User: The target is spermidine synthase from Bacteroidota: MKAIIYNYKIWINEIEPKKLVPILNELLHKSDYKVLNFVEHNFSPQGYTCLWLLAESHLALHTFPEENKSYIELSSCNEINNHSFIEKINSWIKENGLESKSAKQQITKP

The starting design is an antibody Fv: VH: QVQLQQSGAELAKPGASVNLSCKASGYTFTRDIMHWVKQRPGQGLEWIGYILPQANIGSYNQQFKDKATLTADKSSSTAYMQLSRLTYEDSSVYYCARTPLGSDDPGWGMDVWGTGTTVTVSS VL: DVLMTQIPLSLPVSLGDQASISCRSSQNLQLGSGNTYLEWYLQKPGQSPKLLIYKASNRASGVPDRFSGSGSGTDFTLKISRVEAEDLGVYYCFQTQQLPYTFGSGTKLEIK

In silico complex, binder last:
Amino acid sequence: MKAIIYNYKIWINEIEPKKLVPILNELLHKSDYKVLNFVEHNFSPQGYTCLWLLAESHLALHTFPEENKSYIELSSCNEINNHSFIEKINSWIKENGLESKSAKQQITKP
Amino acid sequence: QVQLQQSGAELAKPGASVNLSCKASGYTFTRDIMHWVKQRPGQGLEWIGYILPQANIGSYNQQFKDKATLTADKSSSTAYMQLSRLTYEDSSVYYCARTPLGSDDPGWGMDVWGTGTTVTVSS
Amino acid sequence: DVLMTQIPLSLPVSLGDQASISCRSSQNLQLGSGNTYLEWYLQKPGQSPKLLIYKASNRASGVPDRFSGSGSGTDFTLKISRVEAEDLGVYYCFQTQQLPYTFGSGTKLEIK
Repeated sequence: MKAIIYNYKIWINEIEPKKLVPILNELLHKSDYKVLNFVEHNFSPQGYTCLWLLAESHLALHTFPEENKSYIELSSCNEINNHSFIEKINSWIKENGLESKSAKQQITKP
Repeated sequence: QVQLQQSGAELAKPGASVNLSCKASGYTFTRDIMHWVKQRPGQGLEWIGYILPQANIGSYNQQFKDKATLTADKSSSTAYMQLSRLTYEDSSVYYCARTPLGSDDPGWGMDVWGTGTTVTVSS
Repeated sequence: DVLMTQIPLSLPVSLGDQASISCRSSQNLQLGSGNTYLEWYLQKPGQSPKLLIYKASNRASGVPDRFSGSGSGTDFTLKISRVEAEDLGVYYCFQTQQLPYTFGSGTKLEIK
């Protein structure tokens, strides 16, 4: 049996966890991901990291307030749900003008 | 057994604030989502928002974003809702309800509800 | 916001009757995965709501098989094959596809 990973990475111009966490949680739900657990850490003097544990997958968020950007990575074994998440998050980013010049979407198979 | 114990009835004057609590037991509080729902006397249900207890971050119905503040205390497994600037229209029963995440899947269903807290706003 | 319209608002029945309650959404609730995040709740007099159906057609734990949910897209139905006294109360549909999550206005199931 082959394990296949679909990986999506993007940088966005939003840093507020109180905005990002609920939106990402909602996009996971709307993309039919099952969240198994959630962990987080607040850094001093600033910065926030969190991880949603999904079934054989994860979504990571890392904020960089000093550079006014955040990194989002979805690593997922489910192709249909992965494409749904990418479509929805790209729409949300575009609707809110959050595109970062340093960010590129990547989808990688092993 | 999964239980949500809500705080007792509140009587408040217009303009005041109240804090409602919802203490969870019988499950891992930080894994699941906690919703809050309003029901005016003799009327239907309105979704207020939910709290992600691990992050202590809420997601709100726009109607309630200036009325309700949702928080969670992980150490006591308790979710809180503060209602501010009370008016007579805030007189309602308020429920907490959880959506379980993890291995068992009632979708996004609210499978366990508290018994409700009645808030009465009267001069 | 997704508007959830329930019909009828009141449904008088005799015990043992079949009952059917309709819920329509103003937007399609089906996801690309095929799942539909629509729920049904029963609120008995003086009690908290209780989850009956999730994902349009799945019975929650402990719910009798006389309850069935069906439908997709925008049109959903809850059926009770033989109404019992414990089934009386107000039924709500609820969507969790799009924020804000919204309830229908309710359908009161009551004795003729």

How does it sit on the target?

Model: All structures and binding effects here are computed, not measured. Numbering runs sequentially along each chain.

CDR-H2 lies against the target helix around P22 and the strand carrying F38. CDR-H3 reaches target H29 and the K34–V35 loop, while the light chain meets target E26, H29, K30 and D32. This design is our first reference, the best so far, on which each step builds.

User: In what direction, if any, does heavy-chain I57R move binding?

Model: Sharply downward, by prediction. I57 rests against target P17, K18, V21 and P22, and the variant has no reliable pose. Arginine probably suits this largely nonpolar patch poorly, especially beside a lysine.

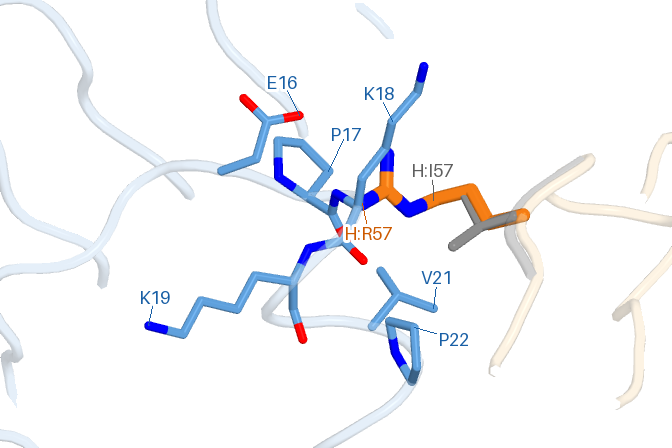
Heavy-chain I57R overlaid on the earlier pose near target P17, K18, V21 and P22, with the old side chain gray, the new orange and the target blue. These views use one predicted model apiece and draw its polar contacts as dashes; the text counts only contacts that most of the models share.

User: Suppose the reference acquires heavy-chain W108Y. Which way does binding go?

Model: Far downward, the prediction says. In CDR-H3, W108 packs against target H29 and hydrogen-bonds to it. With tyrosine, the binder cannot be placed confidently, suggesting that a smaller aromatic ring cannot stand in for the indole.

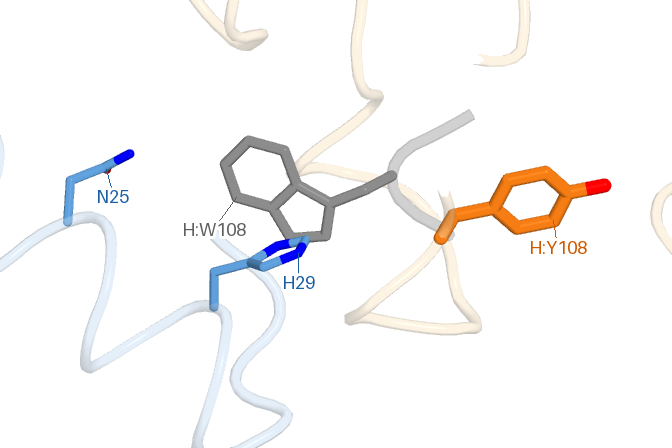
Heavy-chain W108Y beside target N25 and H29.

User: Is heavy-chain W108L harmful or helpful?

Model: Very harmful in the model, with no dependable pose. Leucine remains hydrophobic but offers target H29 neither a broad ring nor a side-chain hydrogen bond, so hydrophobicity alone appears insufficient.

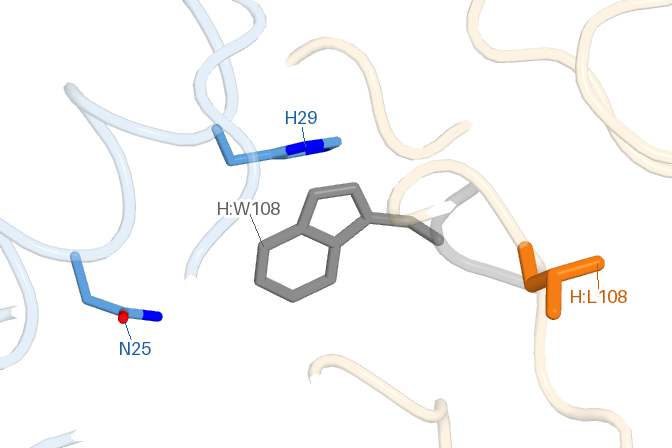
Heavy-chain W108L overlaid on the earlier pose near target N25 and H29.

User: Could light-chain L99K with Y101K boost binding?

Model: No, predicted binding falls steeply. Both original CDR-L3 residues lie against target E26, and Y101 hydrogen-bonds to it. Lysines might seem to complement glutamate, but no convincing pose emerges. Perhaps charge cannot repay the loss of fitted packing.

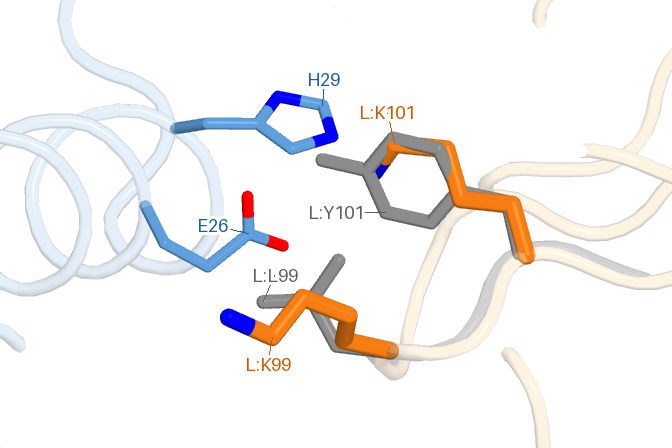
Light-chain L99K and Y101K overlaid on the earlier pose near target E26 and H29.

User: What do heavy-chain Y50V and A55K do to the strength of the complex?

Model: They greatly weaken the modelled complex and leave its arrangement uncertain. Y50 hydrogen-bonds to target N25, and A55 sits against target F38. Valine lacks the hydroxyl, while lysine may crowd the ring. Either replacement could be responsible.

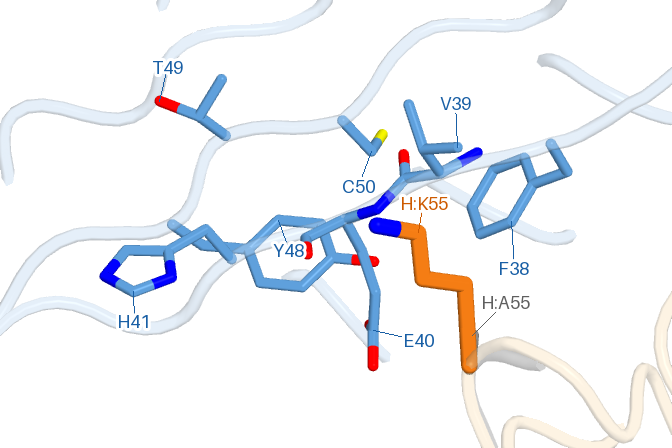
Heavy-chain A55K overlaid on the earlier pose near target F38, E40 and Y48.

User: Where, if anywhere, do heavy-chain Q54E and I57S move binding?

Model: Far downward, as computed, with no trustworthy pose. Q54 touches target F38 and E40, so glutamate there may be repelled by E40. Serine would also cover less of the helical patch under I57. Their separate effects are unknown.

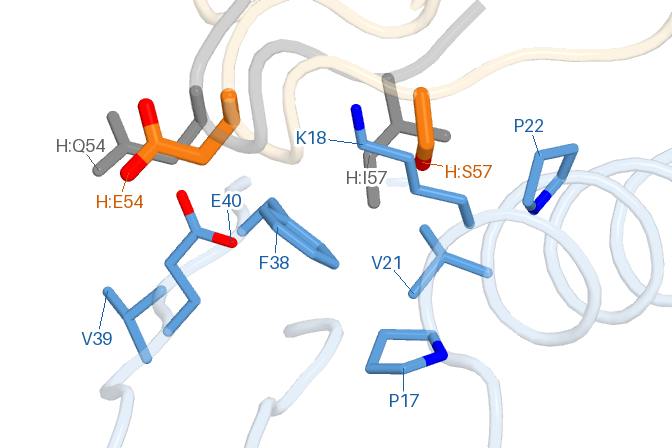
Heavy-chain Q54E and I57S with target P17, V21, P22, F38 and E40.

User: If the reference takes heavy-chain D104N and light-chain T96V, which way does binding move?

Model: A large drop is predicted. D104 only grazes target K34, while T96 hydrogen-bonds to target H29 through its backbone. The replacements remove a charge and a hydroxyl, but the variant's placement is unresolved, and the old contacts do not readily explain the drop.

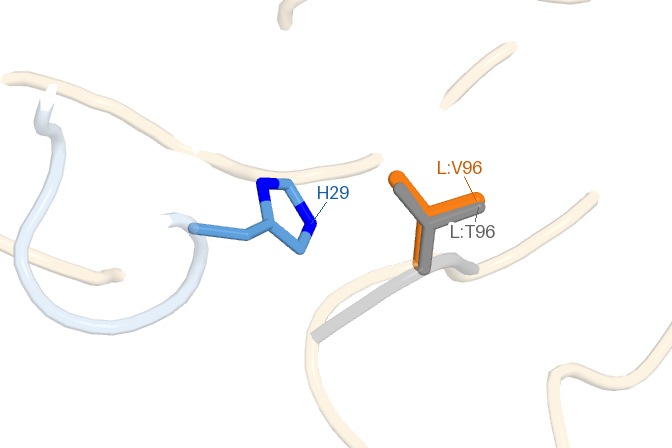
Light-chain T96V overlaid on the earlier pose beside target H29.

User: Does heavy-chain A55R with W108N help or harm?

Model: It is expected to harm badly, and no clear pose forms. Arginine adds bulk where alanine meets target F38, and asparagine removes the ring against target H29. That fits the earlier W108 replacements, though A55R may contribute.

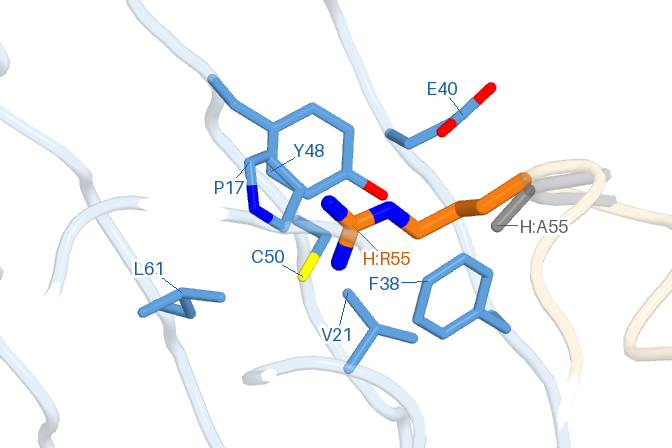
Heavy-chain A55R overlaid on the earlier pose near target V21, F38, E40 and Y48.

User: Could heavy-chain G102T with light-chain Y37L tighten binding?

Model: No, predicted binding stays about level. G102's backbone hydrogen bonds to target K34 and V35 give way to threonine packing against target L36. Light-chain L37 still touches target H29 but loses tyrosine's hydrogen bond to target D32.

Meanwhile, heavy-chain D104 gains packing and a salt bridge with target K34, and light-chain T96 adds a hydrogen bond to target H29. These gains may offset the losses. The starting design remains the reference.

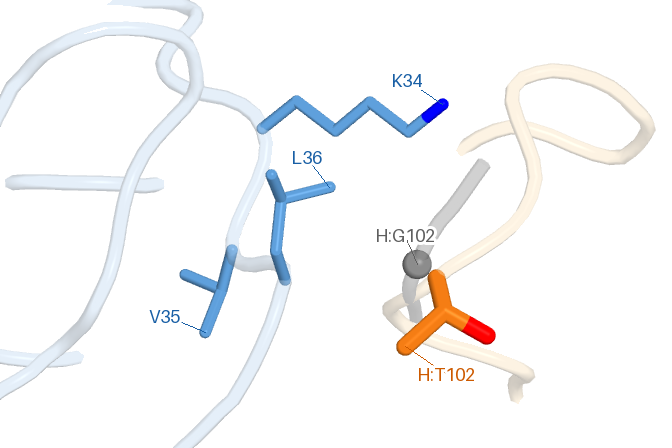
Heavy-chain G102T beside target K34, V35 and L36.

User: How do heavy-chain G58F and light-chain T96D affect the complex's strength?

Model: They weaken it severely in the prediction, leaving no credible pose. G58 only brushes target P22, and phenylalanine could distort CDR-H2. Aspartate adds a charge where T96's backbone meets target H29, which may also be costly.

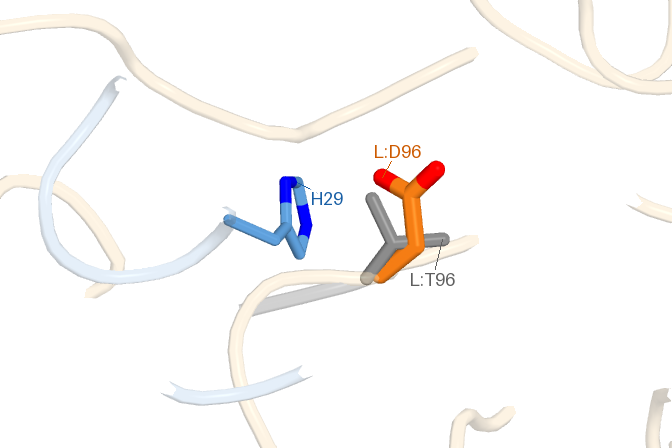
Light-chain T96D overlaid on the earlier pose beside target H29.

User: In what direction, if any, do heavy-chain S59L and S103D shift binding?

Model: Upward, by prediction. S59 hardly reaches target P22, whereas leucine packs against both P22 and E26. S103's backbone hydrogen bond to target K34 disappears, with aspartate only skimming K34 and L36.

Heavy-chain Y50 gains a hydrogen bond to target E26, and light-chain T96 gains one to target H29, while heavy-chain W108 loses its own to H29. Better coverage of the helix is a plausible cause, though neither replacement is isolated. Both enter the new reference.

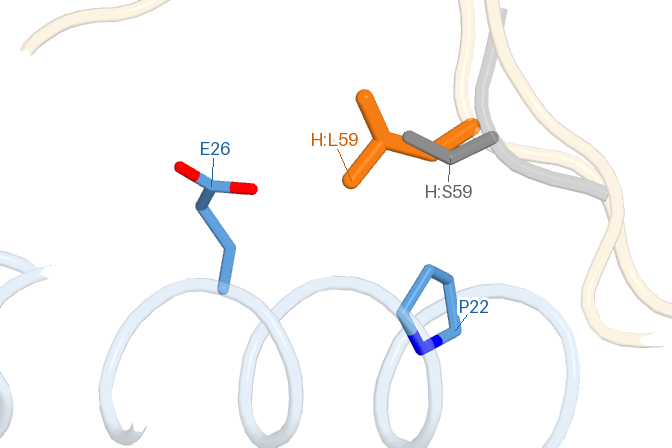
Heavy-chain S59L beside target P22 and E26.

User: Suppose this reference acquires heavy-chain D105Q. Where does binding go?

Model: Upward, the model indicates. Aspartate's salt bridge with target K34 is exchanged for glutamine packing along K34 and hydrogen-bonding to the backbone of target V35. Heavy-chain D103 gains a backbone hydrogen bond to K34, while light-chain L31 loses contact with target K30. This target loop seems to reward close fit and hydrogen bonds over that charge pair. D105Q joins the reference.

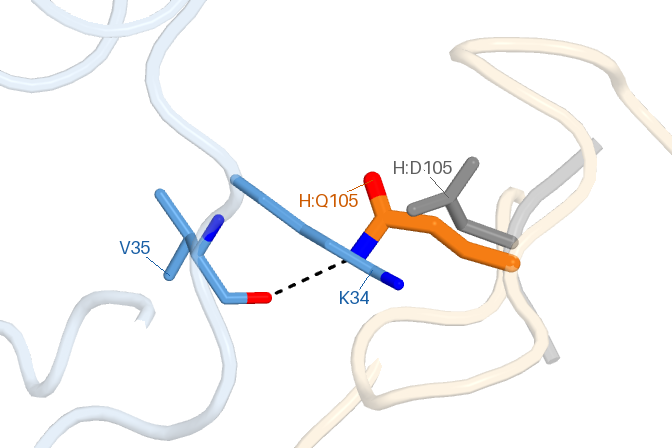
Heavy-chain D105Q beside target K34 and V35.

User: Is heavy-chain G102R helpful or harmful?

Model: Strongly harmful, as modelled. Glycine's backbone pairs with that of target V35, whereas arginine makes only glancing contact with V35 and L36. Other heavy-chain contacts with the target go too: I57 with P17, L101 with V35 and D103 with K34. Since threonine is tolerated in an earlier pairing, arginine's length or charge is a likelier problem than the loss of glycine itself.

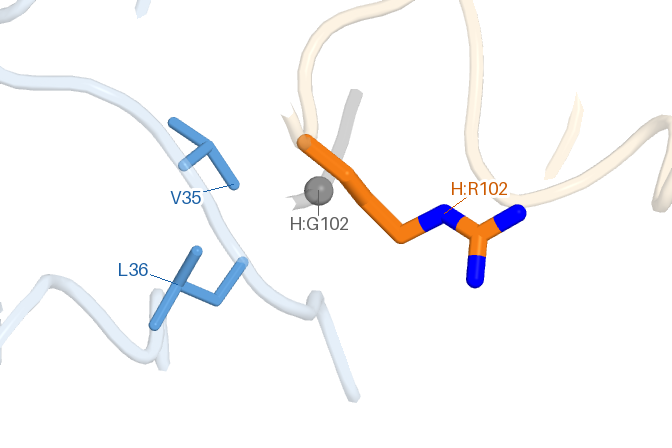
Heavy-chain G102R beside target V35 and L36.

User: What do heavy-chain Q105D and light-chain Q97F do to the strength of the complex?

Model: They are predicted to weaken it greatly, and the pose becomes uncertain. Restoring aspartate removes the glutamine that engages target K34 and V35. Q97 scarcely meets target K30, and a ring there may disturb CDR-L3. Earlier designs dock with D105, so the reversal alone probably does not explain the whole loss.

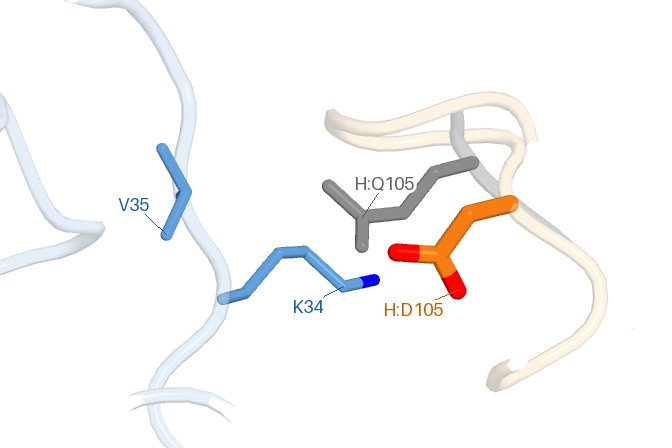
Heavy-chain Q105D beside target K34 and V35.

User: Which design is best overall?

Model: The reference carrying heavy-chain S59L, S103D and D105Q is predicted to be far better than the start, with a confidently modelled interface.

Its sequence is: VH: QVQLQQSGAELAKPGASVNLSCKASGYTFTRDIMHWVKQRPGQGLEWIGYILPQANIGLYNQQFKDKATLTADKSSSTAYMQLSRLTYEDSSVYYCARTPLGDDQPGWGMDVWGTGTTVTVSS VL: DVLMTQIPLSLPVSLGDQASISCRSSQNLQLGSGNTYLEWYLQKPGQSPKLLIYKASNRASGVPDRFSGSGSGTDFTLKISRVEAEDLGVYYCFQTQQLPYTFGSGTKLEIK

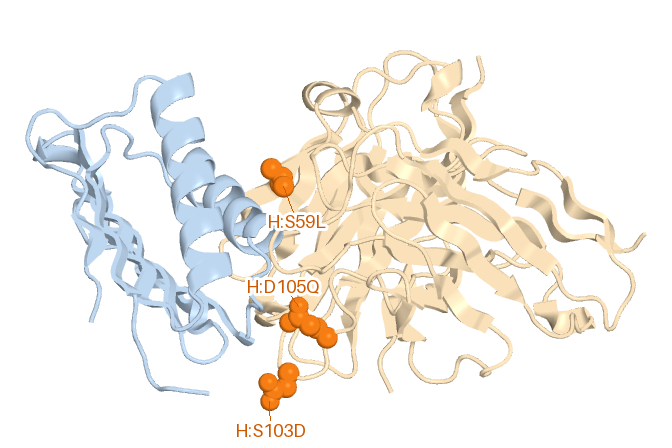
The whole final complex, with the target pale blue, the binder pale orange and side chains that differ from the start as orange spheres.

User: What does this target want from a binder?

Model: The predictions favor nonpolar coverage of the helix around target P22, supplied by heavy-chain I57 and L59, and a broad ring against target H29, supplied by heavy-chain W108. Target E26 takes packing from light-chain L99 and hydrogen bonds from heavy-chain Y50 and light-chain Y101, while the small heavy-chain A55 fits against target F38.

At the target loop, they favor hydrogen bonding: light-chain S33, N35 and Y37 engage D32, while a compact residue at heavy-chain 102 and the neutral heavy-chain Q105 meet V35.

They disfavor arginine at heavy-chain 57 or 102, and tyrosine or leucine at heavy-chain 108. On evidence from pairs only, they also discourage long cationic side chains at heavy-chain 55, lysines facing target E26, and valine or aspartate at light-chain 96.